# Minibinder mutations at the surface of a bacteriohemerythrin

The target was bacteriohemerythrin from Heliorestis.

Target sequence: MKEAHLDMLWWTDELASGLDFIDSQHKELFTRVNEVFSAVDINDPAKIGSTFEYLITYVIEHFGDEESYMILYMYDKFPEHRESHNYFVLKVSDLYRRFMTEDISEEVRKELVTELQLLLVEWLVNHIHNYDKKLALAIREKNSD

Starting binder: MNLRAFGAMISEAYDESDPEEFDELLEELYDIVEKHIKNGGSEDELIDDLYEQLKEFMKELEQ

Predicted starting complex, target first:
Amino acid sequence: MKEAHLDMLWWTDELASGLDFIDSQHKELFTRVNEVFSAVDINDPAKIGSTFEYLITYVIEHFGDEESYMILYMYDKFPEHRESHNYFVLKVSDLYRRFMTEDISEEVRKELVTELQLLLVEWLVNHIHNYDKKLALAIREKNSD
Amino acid sequence: MNLRAFGAMISEAYDESDPEEFDELLEELYDIVEKHIKNGGSEDELIDDLYEQLKEFMKELEQ
């Protein structure tokens, strides 16, 4: 088993979609992820609760904005993109609930930290590369007439 | 109606319907968008029309 640890999520220019509203929202999303990581690292239950709540609320709103733009631009990959959004919301919500369980063992906590890293760093970056940039490209192409 | 509220209702429609029902909704919404592009209506009018279609869809699901 890999030792559990949380590395901060840093913005890189390779993540840029070319649409300011998307890029601004992704940068804010990274900030909220890092606040969750900081709260988990200090193991402060009140801070874990508040940072997870802010992250979940923000991501639902961000995904909703993207889905609205998919409709406005008649995006042909709506179902696939929405399924990816649904997966993330379910997974982050499940992790939140499990982190807030009283009396979790140190072993369970290490498993939760590993799952959190995989979801909020690896999965999220792959989602941006594989889904959000394609949506942004479709929008930019329609707007560049 | 604003885009954030519209997105929340789309998410609810997705969760409350089966895939065939949702695909039919998408076709109806995309038809509305296409007609507005042709007619040159405002974005606010488009969002209102999409919202009304979505409200009707949700009403039918509750039956």

All structures and changes in binding described here were predicted by computation, with none measured in the lab.

## Helix 1 and the target surface around Ser68

Round 1 introduced Phe6Leu, which was predicted to be advantageous and became the baseline. In the binder's first helix, Phe6 had rested against the target's Ser68 and Ile71, while leucine kept only the Ser68 contact. A shorter contact list does not explain a gain, though a smaller side chain that is still hydrophobic may have let the helix settle more comfortably.

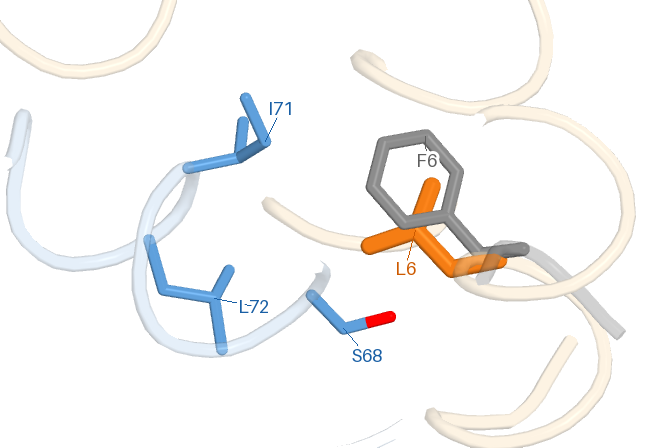
Phe6Leu beside the target's Ser68, Ile71 and Leu72, with the old side chain in gray, the new one in orange and target residues in blue. Each close-up shows one of several predicted models, with close polar atoms joined by dashes; a bond that most other predictions lack is treated as absent in the text.

Round 2 combined Arg4Tyr + Ile10Val, and the design was predicted to bind more weakly than the baseline. Arg4 had formed salt bridges with the target's Glu61 and Asp65. Tyrosine lay against Glu61 and Gly64 and made a backbone hydrogen bond with Asp65, but it had no charge to offer these acids. Val10 kept the isoleucine's contacts with target Ile71 and Phe78, while binder Leu26 lost Phe78. The missing salt bridges are a plausible cause, although the two mutations were not separated.

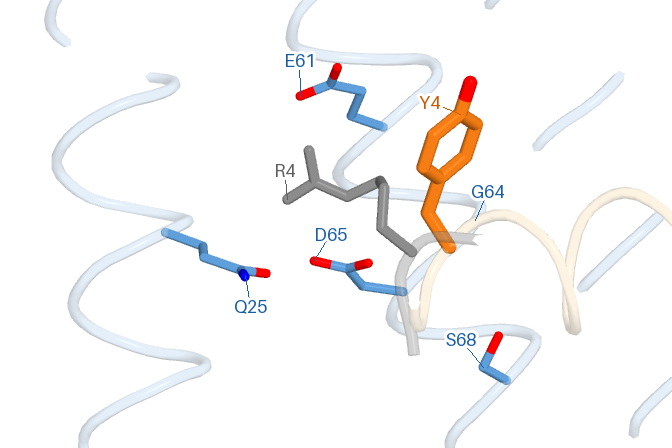
Arg4Tyr with the target's Gln25, Glu61, Gly64, Asp65 and Ser68.

In round 3, Leu3Ile gave a design predicted to bind more tightly, and it joined Phe6Leu in the baseline. Like leucine, isoleucine touched the target's Ser68 and Tyr69 and kept a backbone hydrogen bond to Ser68, but it exchanged Leu72 for Asp65. Branching closer to the backbone may suit this stretch of the target helix.

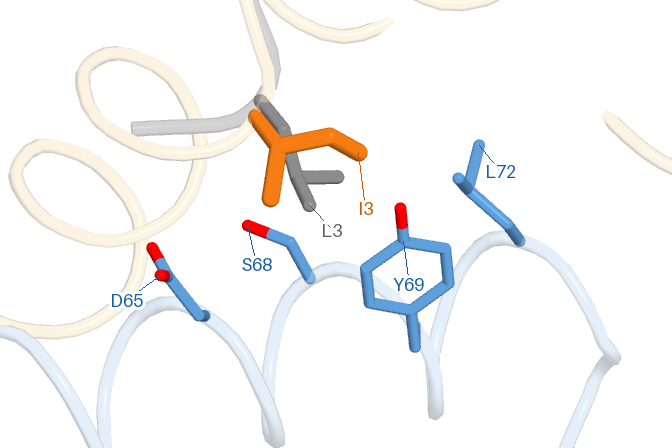
Leu3Ile with the target's Asp65, Ser68, Tyr69 and Leu72.

## Helices 2 and 3 and the target surface from Ile71 to Phe78

Round 4 tested Leu26Ala, which was predicted to be severely damaging. Leu26, in the binder's second helix, had leaned against the target's Phe78. With alanine, the binder could no longer be placed reliably on the target, so there were no new contacts to compare. A methyl group probably left a gap beside the aromatic ring, and it may also have loosened the binder's own core.

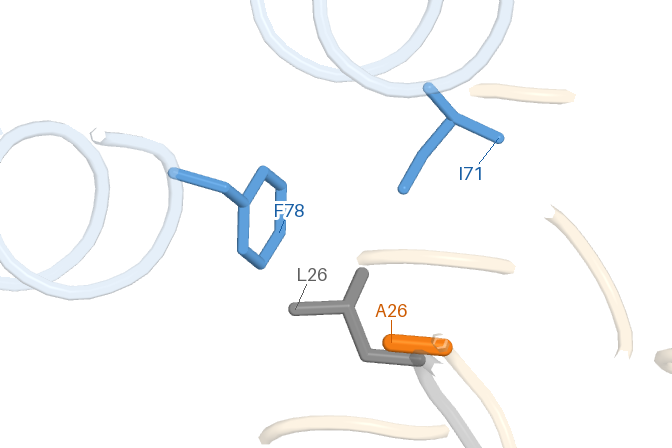
Leu26Ala with the target's Ile71 and Phe78.

Val33Gly, in round 5, was predicted to weaken binding. The binder's valine had met the target's Ile71, Leu72 and Met74, whereas glycine only grazed Met74. New contacts from binder Ile3 to target Leu72 and from binder Ile37 to Met74 did not make up the difference. Glycine removes hydrophobic surface and tends to destabilize helices, and either effect could have contributed.

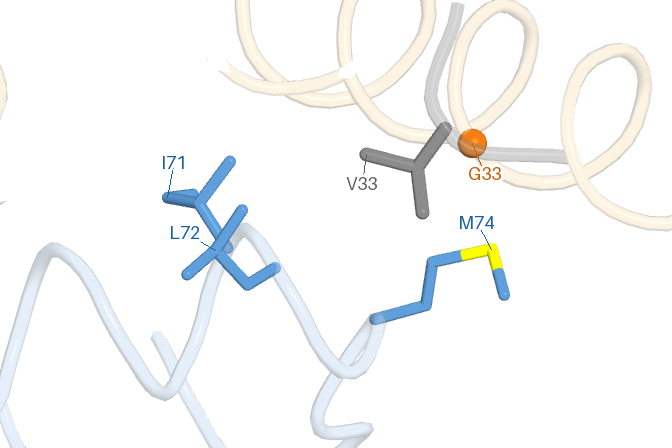
Val33Gly with the target's Ile71, Leu72 and Met74.

Round 6 brought Glu34Trp, and the mutation was predicted to be damaging. The binder's glutamate had made only glancing contact with the target's Met74, and tryptophan made a fuller one. The contacts therefore do not account for the loss. A large ring at this edge of the interface may simply have had too little surface to bury against.

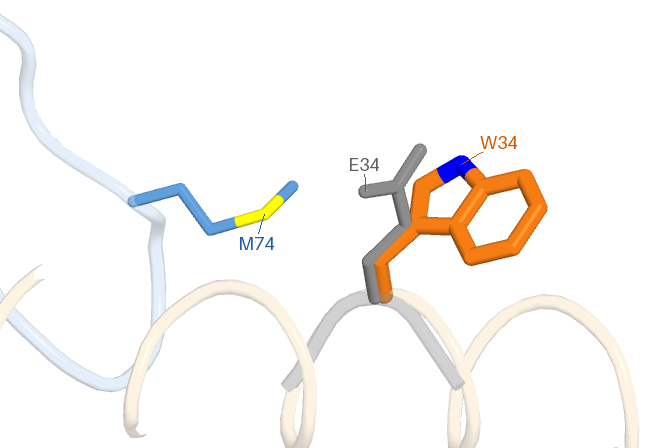
Glu34Trp beside the target's Met74.

The mutation in round 7, Leu50Val, was predicted to be tolerated, with no gain, so the baseline stayed. Leu50 had reached from the binder's third helix to the target's Ile71, and the shorter valine just brushed Ile71 and Leu72. Binder Leu6 and Ile47 picked up contacts with Leu72, while binder Val33 lost Ile71. The neighbors may have compensated for the smaller side chain.

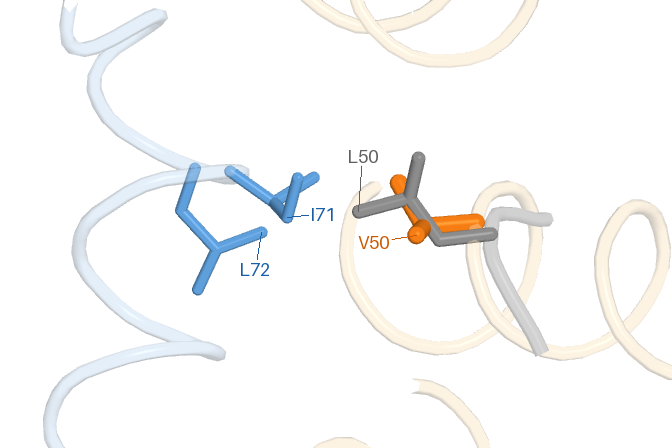
Leu50Val with the target's Ile71 and Leu72.

With Leu29Phe in round 8, the design was predicted to bind much more weakly. Phenylalanine still touched the target's Ile71, as leucine had, but the surroundings changed. Binder Tyr30 no longer rested against target Tyr75, and binder Val33 lost both Ile71 and Leu72, although binder Ile3 gained Leu72. The rigid ring appears to have pushed the next turn of helix 2 out of position.

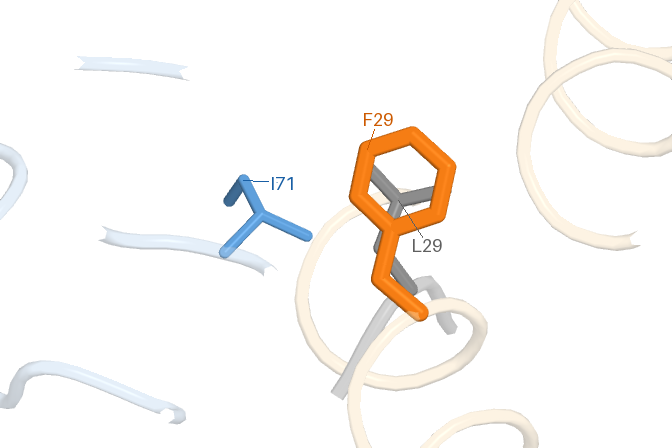
Leu29Phe beside the target's Ile71.

Round 9 tried Glu34Gln, which was predicted to be neutral and was not carried forward. Glutamine skimmed the target's Met74 much as glutamate had. Taken with the tryptophan result, this suggests that binder position 34 did not need a negative charge but was better served by a flexible polar side chain than by a bulky aromatic one.

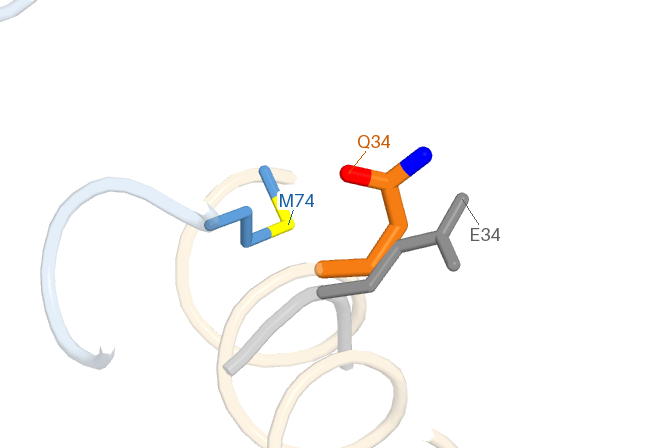
Glu34Gln beside the target's Met74.

Round 10 paired Phe22Asp + Leu29Phe, a combination predicted to be severely damaging. In the baseline, binder Phe22 had touched the target's Phe78 and binder Leu29 its Ile71. The double mutant yielded no dependable model of the complex. Leu29Phe had already been costly alone, so the aspartate's share is uncertain, though a carboxylate is chemically a poor partner for a phenyl ring.

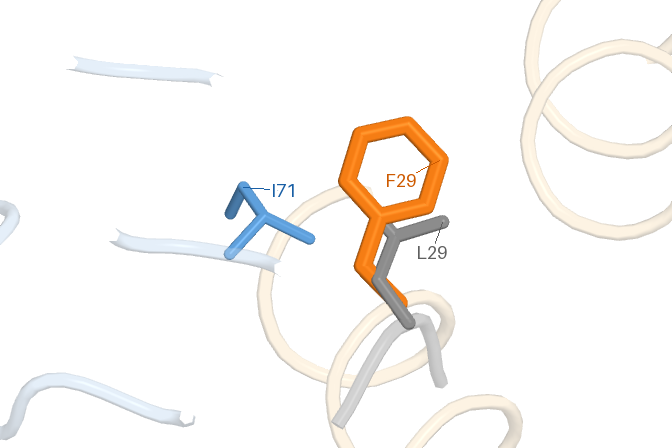
Leu29Phe, one of the round's two mutations, beside the target's Ile71.

In round 11, Tyr30Trp + Leu50Ile was predicted to weaken binding sharply. Binder Tyr30 had touched the target's Ile71, Met74 and Tyr75 and formed a hydrogen bond with the Tyr75 backbone. Tryptophan kept Met74 and Tyr75 and reached Asp76, but it lost Ile71 and the hydrogen bond. Ile50 preserved the leucine's contact with Ile71, while binder Val33 lost its own. Since valine had been tolerated at position 50, the tryptophan is the likelier cause, but it was never tested alone.

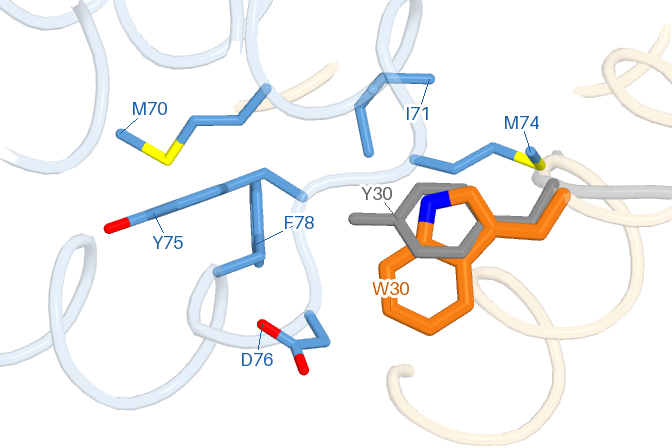
Tyr30Trp with the target's Met70, Ile71, Met74, Tyr75, Asp76 and Phe78.

## Along helix 1 and around the margins of the interface

Round 12 made Tyr14Trp + Leu25Val, which was predicted to be advantageous, and both mutations entered the baseline. Binder Tyr14 had touched only the target's Arg82, whereas tryptophan spread across Phe78, Pro79, Arg82 and Glu83. Neither leucine nor valine at binder position 25 made lasting contact with the target. Elsewhere, binder Ile10 gained target Ser68 and binder Val33 lost Ile71. The broad indole ring is a natural explanation, as it can cover both nonpolar residues and the carbon chains of charged ones, but an indirect effect of Val25 cannot be excluded.

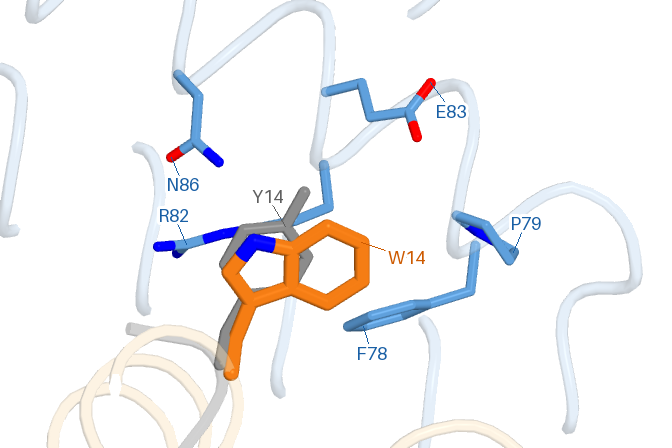
Tyr14Trp with the target's Phe78, Pro79, Arg82, Glu83 and Asn86.

Gly7Gln followed in round 13 and was predicted to be strongly damaging to the new baseline. Binder Gly7 had made a backbone hydrogen bond with the target's Ser68. Glutamine gave this up for contacts with Gly64 and Ser68 and a hydrogen bond to Asp65. Meanwhile, binder Ile3 lost its Asp65 contact and its hydrogen bond to Ser68, and binder Arg4 lost its packing against Glu61. The added side chain probably wedged apart helices that glycine had allowed to lie close.

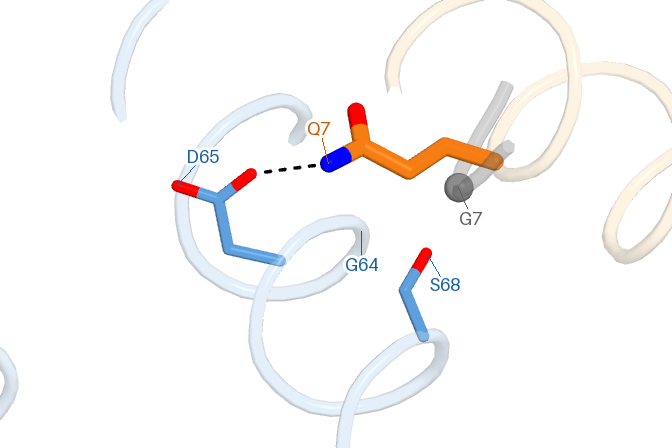
Gly7Gln with the target's Gly64, Asp65 and Ser68.

After Arg4Gln + Leu46Phe in round 14, the binder was predicted to bind far more weakly. Glutamine lost the arginine's salt bridges to the target's Glu61 and Asp65 and retained only a faint contact with Asp65. In helix 3, Leu46 had rested against target Leu72, which phenylalanine hardly reached. Either mutation could be responsible, although this was the second design to lose both Arg4 and predicted binding strength.

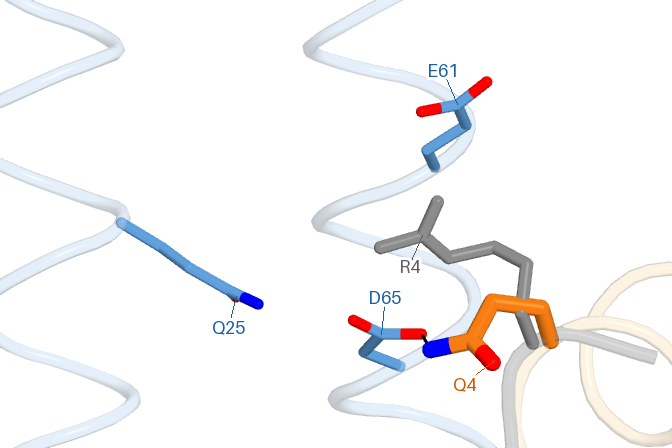
Arg4Gln with the target's Gln25, Glu61 and Asp65.

Round 15 introduced Glu12Val + His36Asp, which was predicted to be tolerated without improving on the baseline, and neither mutation was kept. These binder positions, in helices 1 and 2, had no consistent contact with the target before or after. Binder Val33 regained target Ile71, to no evident benefit.

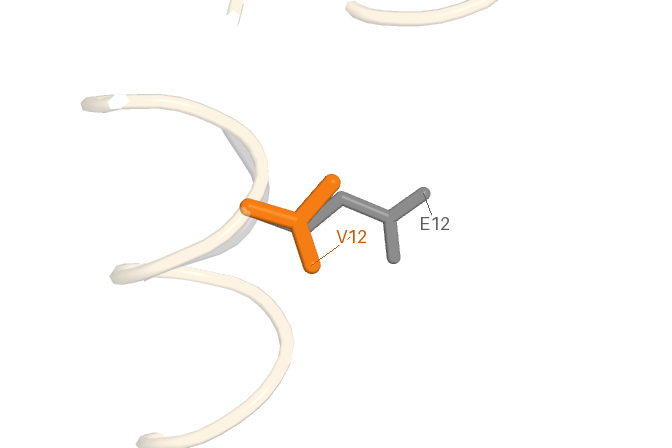
Glu12Val, with no target residue near enough to be drawn.

For Leu6Asn in round 16, the prediction was a severe loss of binding. Binder Leu6 had lain against the target's Ser68, and with asparagine no trustworthy bound arrangement emerged. Phenylalanine and leucine had both supported a complex, so the position probably needs hydrophobic character, perhaps for the binder's own fold as much as for the interface.

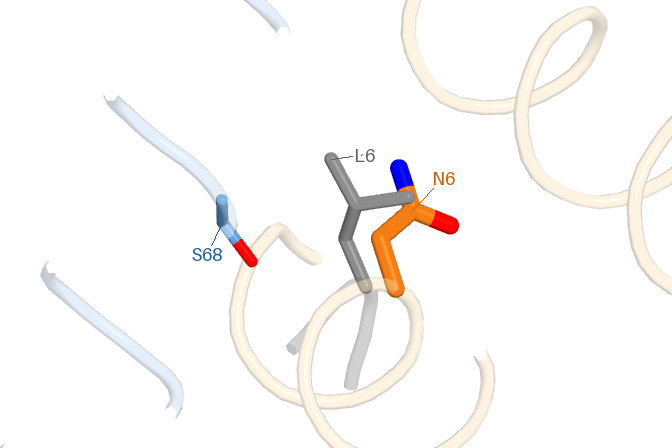
Leu6Asn beside the target's Ser68.

Round 17 tested His36Asp alone; predicted binding was essentially unchanged, and the baseline was retained. Binder residue 36 again stayed clear of the target, and binder Val33 again picked up target Ile71. This makes it unlikely that round 15 had concealed two large, opposing effects.

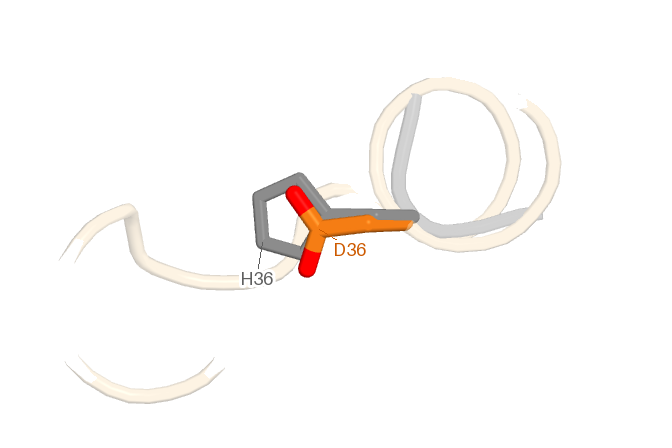
His36Asp, with no target residue near enough to be drawn.

## The interface as a whole

The best design was the baseline set in round 12, carrying Leu3Ile + Phe6Leu + Tyr14Trp + Leu25Val. It was predicted to bind far more tightly than the starting binder, and its interface was modelled with confidence.

Final binder: MNIRALGAMISEAWDESDPEEFDEVLEELYDIVEKHIKNGGSEDELIDDLYEQLKEFMKELEQ

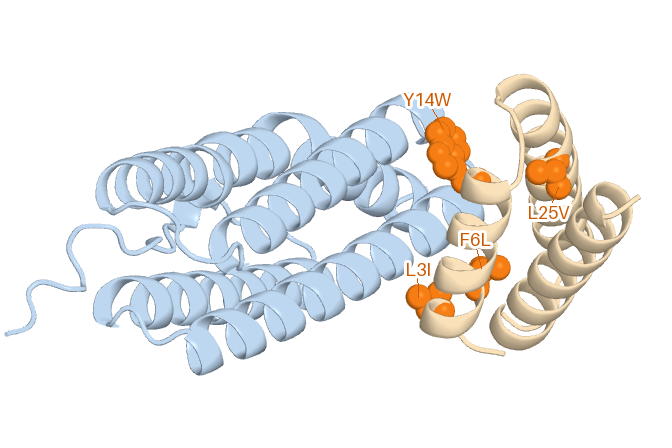
The final complex, with the target in pale blue, the binder in pale orange and the side chains that differ from the start as orange spheres.

The predictions favor a binder whose first helix lies close against the target's Ser68, with isoleucine at position 3, leucine at 6 and glycine at 7. Charge pairing flanks this region: binder Arg4 meets target Glu61 and Asp65, while binder Ser11 and Asp15 engage target Arg82. Tryptophan at 14 appears to suit the surface from target Phe78 to Glu83. The support for Arg4 and Trp14 comes from paired mutations, and Ser11 and Asp15 were never varied.

Against the target's Ile71, Leu72, Met74 and Phe78, the predictions favor closely fitted hydrophobic side chains, supplied by binder Ile10, Phe22, Leu26, Leu29, Val33 and Leu46, with Tyr30 adding a hydrogen bond to the target's Tyr75 backbone. They leave room for valine at binder position 50, glutamine at 34 and changes at 12 and 36. They argue against a long side chain at 7, a polar one at 6, cutting back 26 or 33, and large rings at 29 or 34. Less certainly, they also advise against removing the positive charge at 4 or replacing the tyrosine at 30 with tryptophan.